Engineer: The target is an HTH luxR-type domain-containing protein from a Chloroflexota bacterium.

Target sequence: MAAQIAGNDEWLTTVEARAQHNLSLAAGLFSTTMARVGLALIAVQRDDAASAQEQYNALAPVPGIMVFYIGTDQVLGLLSITLGRLDQAVAHFEDSREFCRKAGFQPNLAWTCYDYAGALSQRNGPGDRDRATALLDESLTIATELGMRPLMERVAARQQDLASQPATPATYPDGLTQREVEVLQLVALGKNNREIAEELVISLRTVAHHVTSILSKTGSANRTEAAAYAARQGLVSW

Starting minibinder: MSEKDITQQEFAIVNFAYFLKVLDKAIEKGMSDEEIDKALEKGFEKMEKLMEEFFKSYNPKLVELQRKATKFFLEKLKKLQ

This is the structural model for those sequences.
Amino acid sequence: MAAQIAGNDEWLTTVEARAQHNLSLAAGLFSTTMARVGLALIAVQRDDAASAQEQYNALAPVPGIMVFYIGTDQVLGLLSITLGRLDQAVAHFEDSREFCRKAGFQPNLAWTCYDYAGALSQRNGPGDRDRATALLDESLTIATELGMRPLMERVAARQQDLASQPATPATYPDGLTQREVEVLQLVALGKNNREIAEELVISLRTVAHHVTSILSKTGSANRTEAAAYAARQGLVSW
Amino acid sequence: MSEKDITQQEFAIVNFAYFLKVLDKAIEKGMSDEEIDKALEKGFEKMEKLMEEFFKSYNPKLVELQRKATKFFLEKLKKLQ
């Protein structure tokens, strides 16, 4: 019922009109923000770039919070996709993913990873296919543990679409793999191997292997030089 | 069509529509911004039961965190205004 209602175009037009009316009458900061998030999601569903731009401008100054059980960083990422600004979308989804991980919001983390992979698949730049694959694996692991059937089905479909997509060769400098870039980025943030292993959910020995490979490929004598390398190459992710 | 098949975005839009009904009533009554905040907080409490149905009681923590985040958000935005 709820899914069938949300997919009804006449109903969405009615909800949109009511939200616009409420914005014209209400000036409360909370009610305005809630209306803007709702309008943003309708714009995303309708692929309405004009409305997406309006809602993005209104929501971008607002720090990340949870509204209608979806994070505002995730909404900004979705709006960015609708606007065709895929680099911007990727940045917002990374902020959403980090927030959800730290807060322990596992269902939201799974949906964010799914949307994030979608942005990377659409951008299809160097390393994006490998990172999208890893994000879909993270999403599927969580969704399977929690029994989130709609997400599991969507992840499977996106995994299939990604597999049929012509591969863009990885063009990370000096032959770095996507996993090595993920490790290098955490090294650049000052994380030690234990912290990296915990964040990427891999063994300490696997992290040590990646660090050794990174030092060799980048010509770095130590982690400090590798961090400097990451900054020079524009590989730093925040 | 099963309600188990609802996506995050579809769930959010439906909850938004429910929120609009609360807001419509508050505006019709001429409620102040503070009264609207209280009405919205009460609406989130009712939403807790709907969430249990959709998330099979897995997210009572999420509802609580949502409520806290909403209050904190409102306080931050009032200070910025």

Analyst: All structures here are predicted, and each outcome comes from comparing modelled interfaces rather than from measurement.

Engineer: The first candidate is F19Y, in binder helix 1, where Phe19 rests against target Met34 and Phe68. What happens?

Analyst: Computed binding hardly moves, so the starting sequence remains the working design. Tyr19 meets the same residues, suggesting that the ring does the work and the hydroxyl adds little.

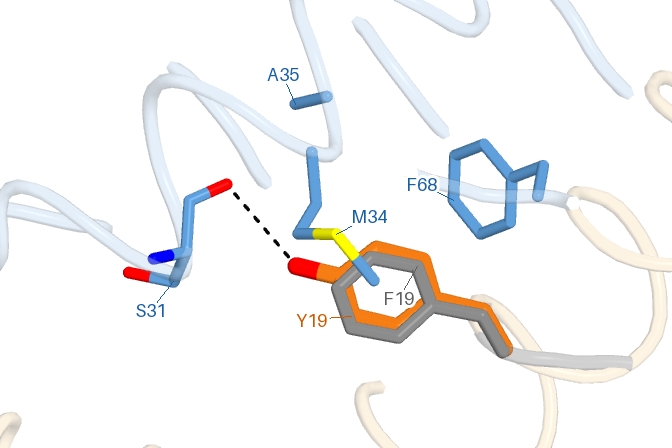
F19Y, with the old side chain gray, the new one orange, and target Ser31, Met34, Ala35 and Phe68 blue. Throughout, dashed lines are the polar contacts of just the one model drawn; the discussion ignores those that don't recur across predictions.

Engineer: What about N15S with N59D? Binder Asn15, in helix 1, touches target Phe68, while Asn59, in a binder loop, has no stable partner.

Analyst: This scores above the working design, and both substitutions carry forward. Ser15 still touches Phe68, and Asp59 lies against target Leu146, forming a backbone-to-backbone hydrogen bond. The loop may sit better, but neither substitution can be credited alone.

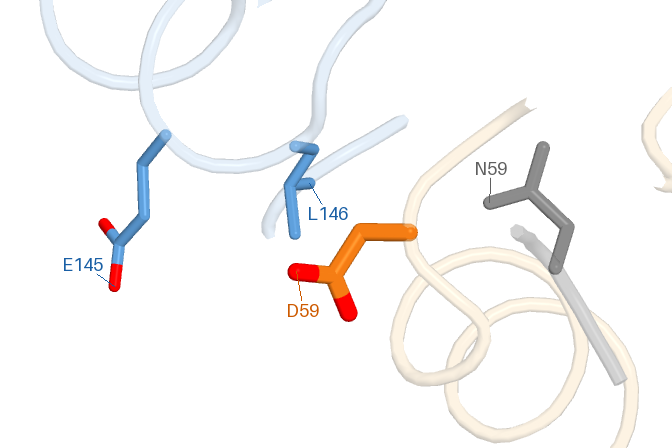
N59D near target Glu145 and Leu146, with the old binder overlaid on the new pose.

Engineer: Now F19Y comes with F72E. Binder Phe19 contacts target Met34 and Phe68, and Phe72, in binder helix 3, contacts target Phe99 and Phe105.

Analyst: Computed binding goes down sharply, and the pair is dropped. Tyr19 keeps its partners, but Glu72 only grazes Phe105. Since F19Y alone is neutral earlier, the likelier cause is a charge placed against an aromatic patch.

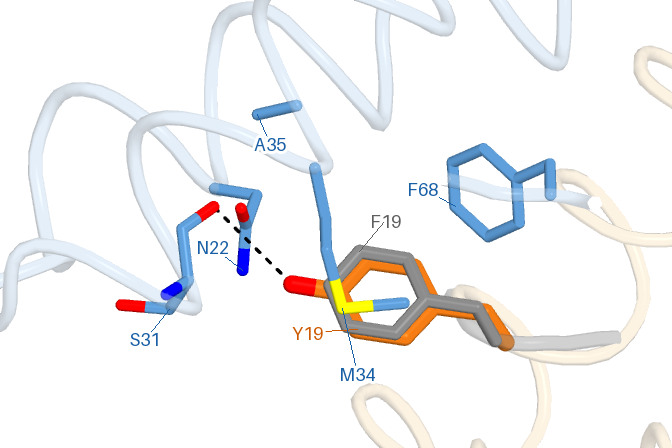
F19Y among target Asn22, Ser31, Met34 and Phe68.

Engineer: How does D24W fare? In helix 1, binder Asp24 forms a salt bridge with target Arg18 and a hydrogen bond with target Asn22.

Analyst: It scores far below the working design, so Asp24 stays. Trp24 leans on target His21 instead, which probably cannot make up for the lost polar bonds.

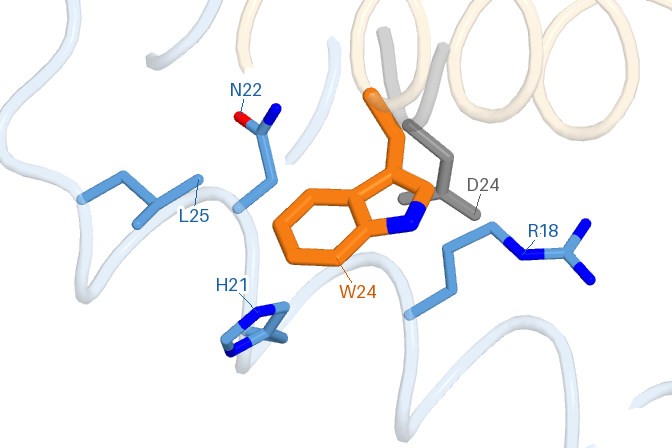
D24W beside target Arg18, His21, Asn22 and Leu25.

Engineer: And I13F? Binder Ile13, also in helix 1, sits against target Trp11 and Leu41.

Analyst: Computed binding goes up, and Phe13 joins the working design. It keeps those partners and reaches target Ala6, Leu12 and Ile42. The larger ring appears to fill this hydrophobic pocket more completely.

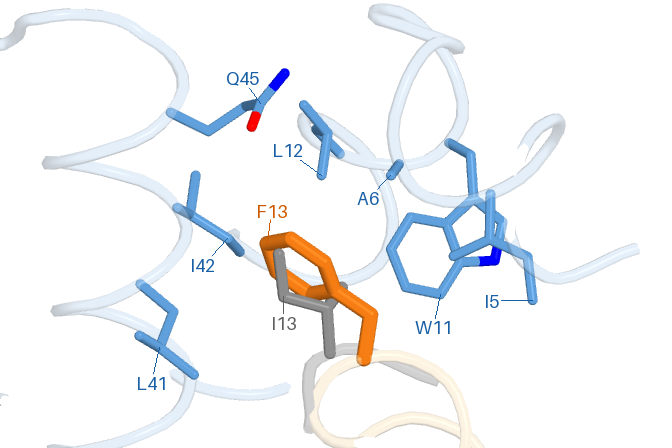
I13F among target Ala6, Trp11, Leu12, Leu41 and Ile42.

Engineer: Next come F11L and Y58L together. Binder Phe11, in helix 1, touches target Tyr69, and the binder's loop residue Tyr58 touches target Gly147 and Met148.

Analyst: The candidate scores far below the working design and is discarded. Leu11 still reaches Tyr69, but Leu58 has no lasting contact, and binder Asp59 loses its backbone bond. The loop may depend on the tyrosine, though F11L could also contribute.

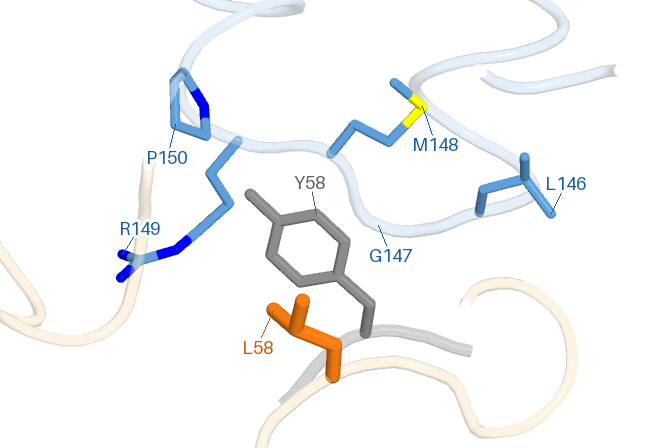
Y58L beside the target stretch from Leu146 to Pro150.

Engineer: What does L62F do? Binder Leu62, in helix 3, lies against target Pro107, Leu146 and Met148.

Analyst: It scores above the working design and is kept. Phe62 has the same partners, so the contacts alone don't explain the gain. A broader ring may cover that nonpolar surface more closely.

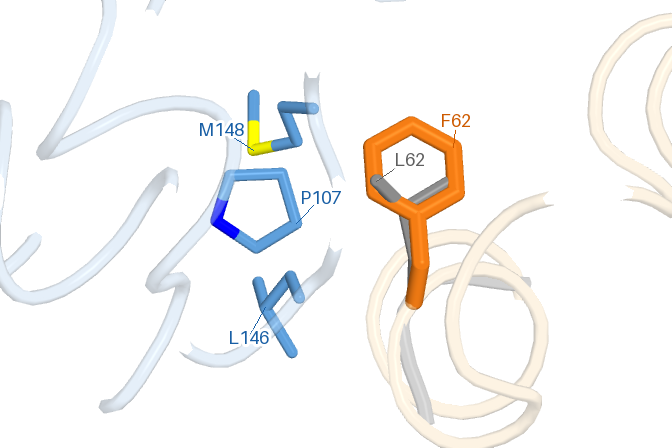
L62F with target Pro107, Leu146 and Met148.

Engineer: Suppose I27E is paired with F72E. Binder Ile27, in helix 1, touches target Asn22 and Leu25, and binder Phe72 meets target Phe99 and Phe105.

Analyst: Computed binding goes down steeply, so neither is retained. Glu27 keeps Leu25 and hydrogen-bonds to target His21, while Glu72 keeps only Phe105. Losing the ring at 72 is again a plausible cause, but its effect isn't isolated.

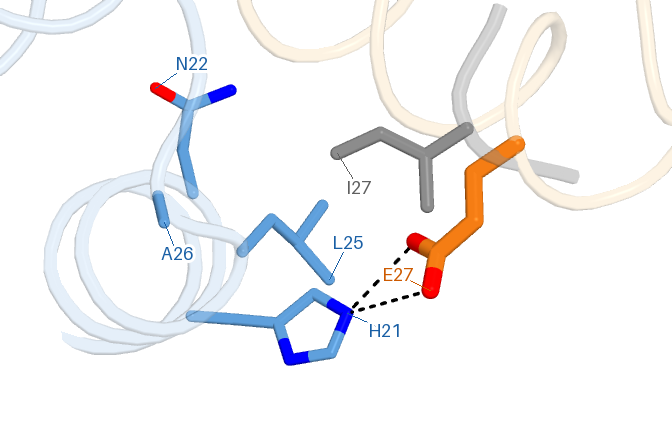
I27E near target His21, Asn22, Leu25 and Ala26.

Engineer: How about L23V, where binder Leu23 in helix 1 contacts target Asn22 and Ser31?

Analyst: It scores about level with the working design, which keeps Leu23. Val23 reaches only Asn22, so the Ser31 contact seems to matter little.

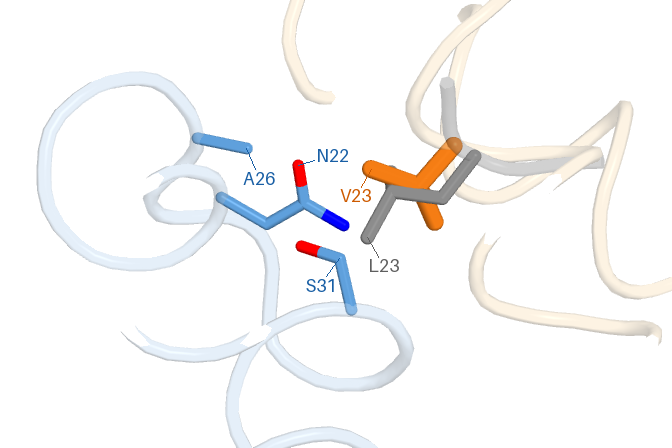
L23V with target Asn22, Ala26 and Ser31.

Engineer: D33E is in helix 2. Binder Asp33 touches target Ala27 and Gly28, hydrogen-bonding to the Ala27 backbone. What follows?

Analyst: Computed binding is essentially unchanged, and Asp33 remains. Glu33 retains just the Gly28 contact, which suggests the hydrogen bond is dispensable.

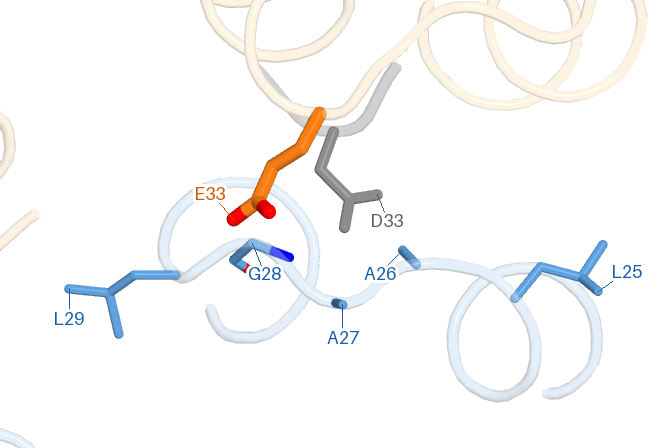
D33E alongside target Leu25 through Leu29.

Engineer: And D37E with L80K? Binder Asp37, in helix 2, touches target Gly28 and Phe30 and hydrogen-bonds to the backbone of target Leu29 and Ser31. Binder Leu80, in helix 3, rests on target Pro63.

Analyst: Together they score far below the working design and are set aside. Glu37 still touches Gly28 and Phe30, but now bonds to Phe30 and Ser31. Lys80 leaves Pro63 and merely brushes target Leu29. Either the shifted bonds or the lost nonpolar contact could be responsible.

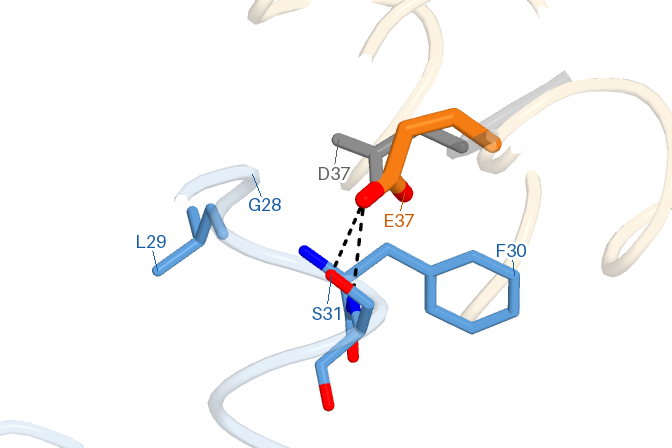
D37E beside target Gly28, Leu29, Phe30 and Ser31.

Engineer: What of F72Y, at the binder ring facing target Phe99 and Phe105?

Analyst: Computed binding holds roughly steady, so Phe72 stays. Tyr72 keeps both partners, consistent with this patch favoring an aromatic ring and tolerating a hydroxyl.

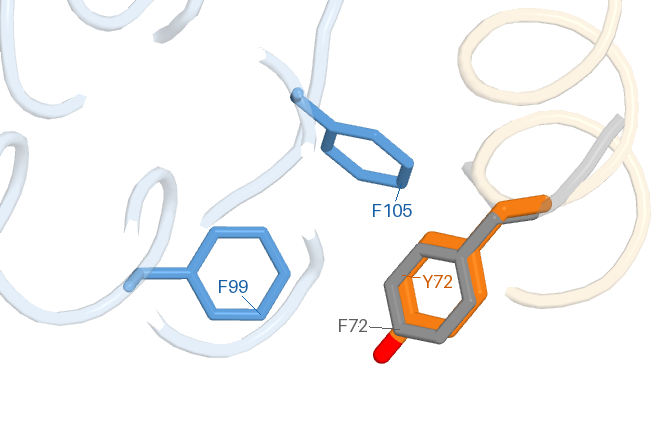
F72Y with target Phe99 and Phe105.

Engineer: L65Q and T70A come together in helix 3. Binder Leu65 contacts target Gln106, Pro107 and Leu146, while binder Thr70 skims target Met66 and Tyr69.

Analyst: The pair scores much like the working design and isn't adopted. Gln65 loses Leu146 but keeps the others, and Ala70 settles against Tyr69. Both changes may be mild, or they may offset each other.

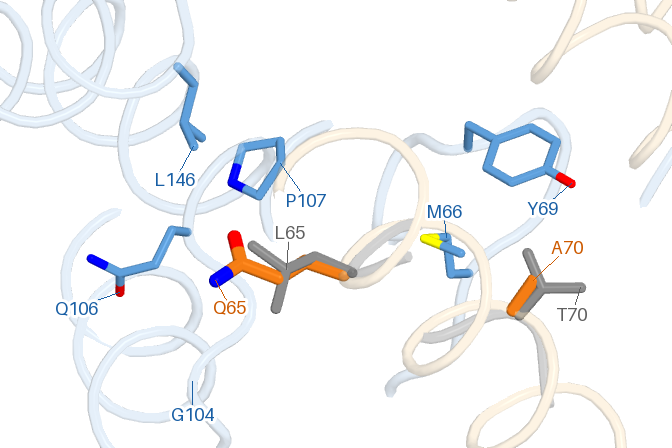
L65Q and T70A among target Met66, Tyr69, Gln106, Pro107 and Leu146.

Engineer: What happens with F19L, where binder Phe19 meets target Met34 and Phe68?

Analyst: Computed binding goes down by a wide margin, and Phe19 is retained. Leu19 touches the same residues, so its partners don't explain the drop. With tyrosine tolerated earlier, I infer that this site favors a flat aromatic ring over a smaller branched chain.

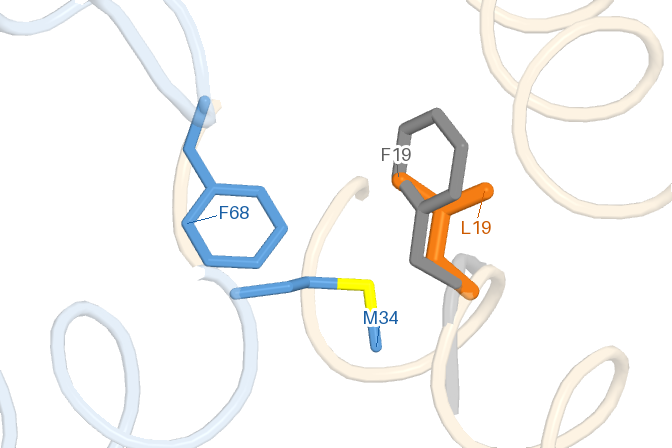
F19L with target Met34 and Phe68.

Engineer: And D37E alone? Binder Asp37 lies along target Gly28 to Ser31, bonding to the backbone there.

Analyst: It scores far below the working design, so Asp37 stays. Glu37 has no persistent contact here, and distant binder Gln8 loses target Ile70 and Gln74, hinting at a shifted pose. Glutamate keeps the charge, so its extra length probably fits this site poorly. That could also account for the result with L80K, whose own effect remains unknown.

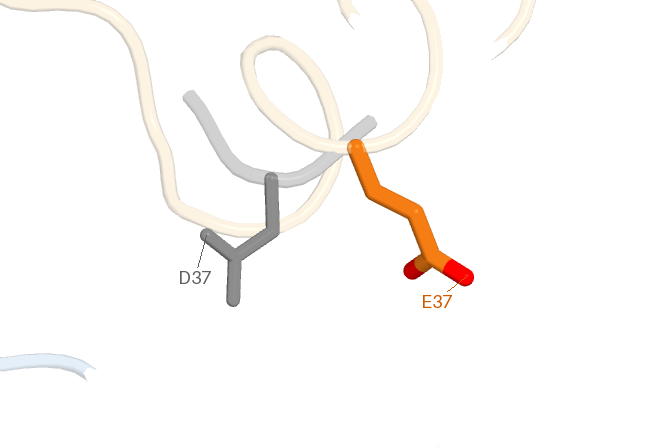
D37E with the old binder overlaid on the new pose and no target residue near enough to draw.

Engineer: What about E3Y? Binder Glu3 sits in the N-terminal loop, without a regular target partner.

Analyst: There is no appreciable change in computed binding, and Glu3 remains. Tyr3 finds no stable partner either, probably because it lies outside the interface.

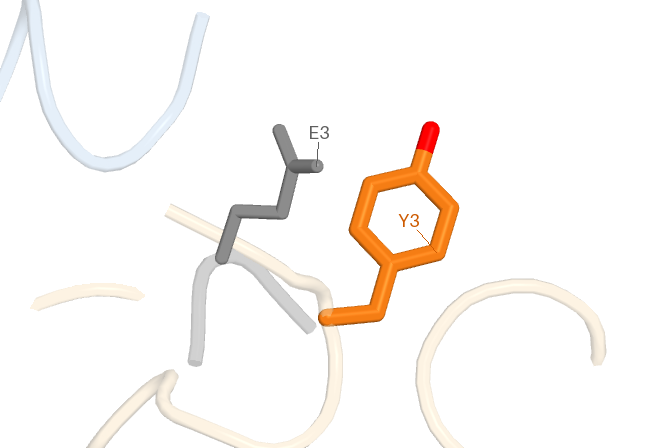
E3Y with the old binder superposed on the new pose and no target residue within drawing range.

Engineer: Which design is best overall?

Analyst: The one carrying I13F, N15S, N59D and L62F. It scores far above the start, and its interface is predicted with confidence.

Final sequence: MSEKDITQQEFAFVSFAYFLKVLDKAIEKGMSDEEIDKALEKGFEKMEKLMEEFFKSYDPKFVELQRKATKFFLEKLKKLQ

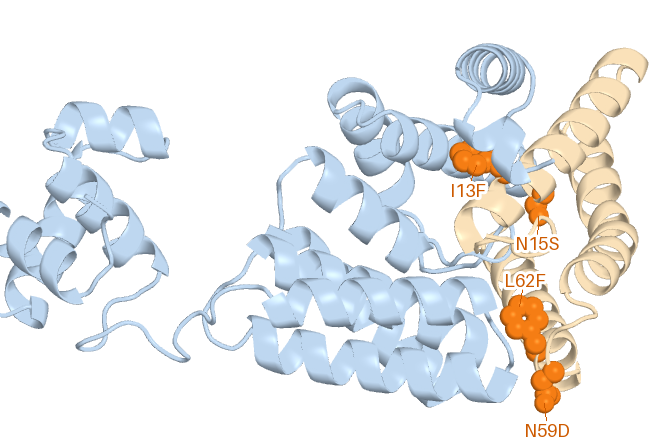
The final complex, with the target pale blue, the binder pale orange and the substituted side chains as orange spheres.

Engineer: What does this target want from a binder?

Analyst: The predictions favor aromatic rings on its hydrophobic patches. Binder Phe13 suits the pocket around target Trp11 and Leu41, and binder Phe62 suits target Pro107, Leu146 and Met148. Phenylalanine or tyrosine serves at binder position 19, against target Met34 and Phe68, and at 72, against target Phe99 and Phe105.

They also favor short acidic side chains: binder Asp24 at target Arg18 and Asn22, and binder Asp37 at the backbone of target Leu29 and Ser31. Binder Ser15 with Asp59, and Phe11 with Tyr58, are supported only as pairs. Binder positions 3, 23 and 33, and 65 with 70, tolerate the substitutions tried.

In the binder, the predictions argue against leucine at 19, tryptophan at 24, glutamate at 37 and, less certainly, glutamate at 72.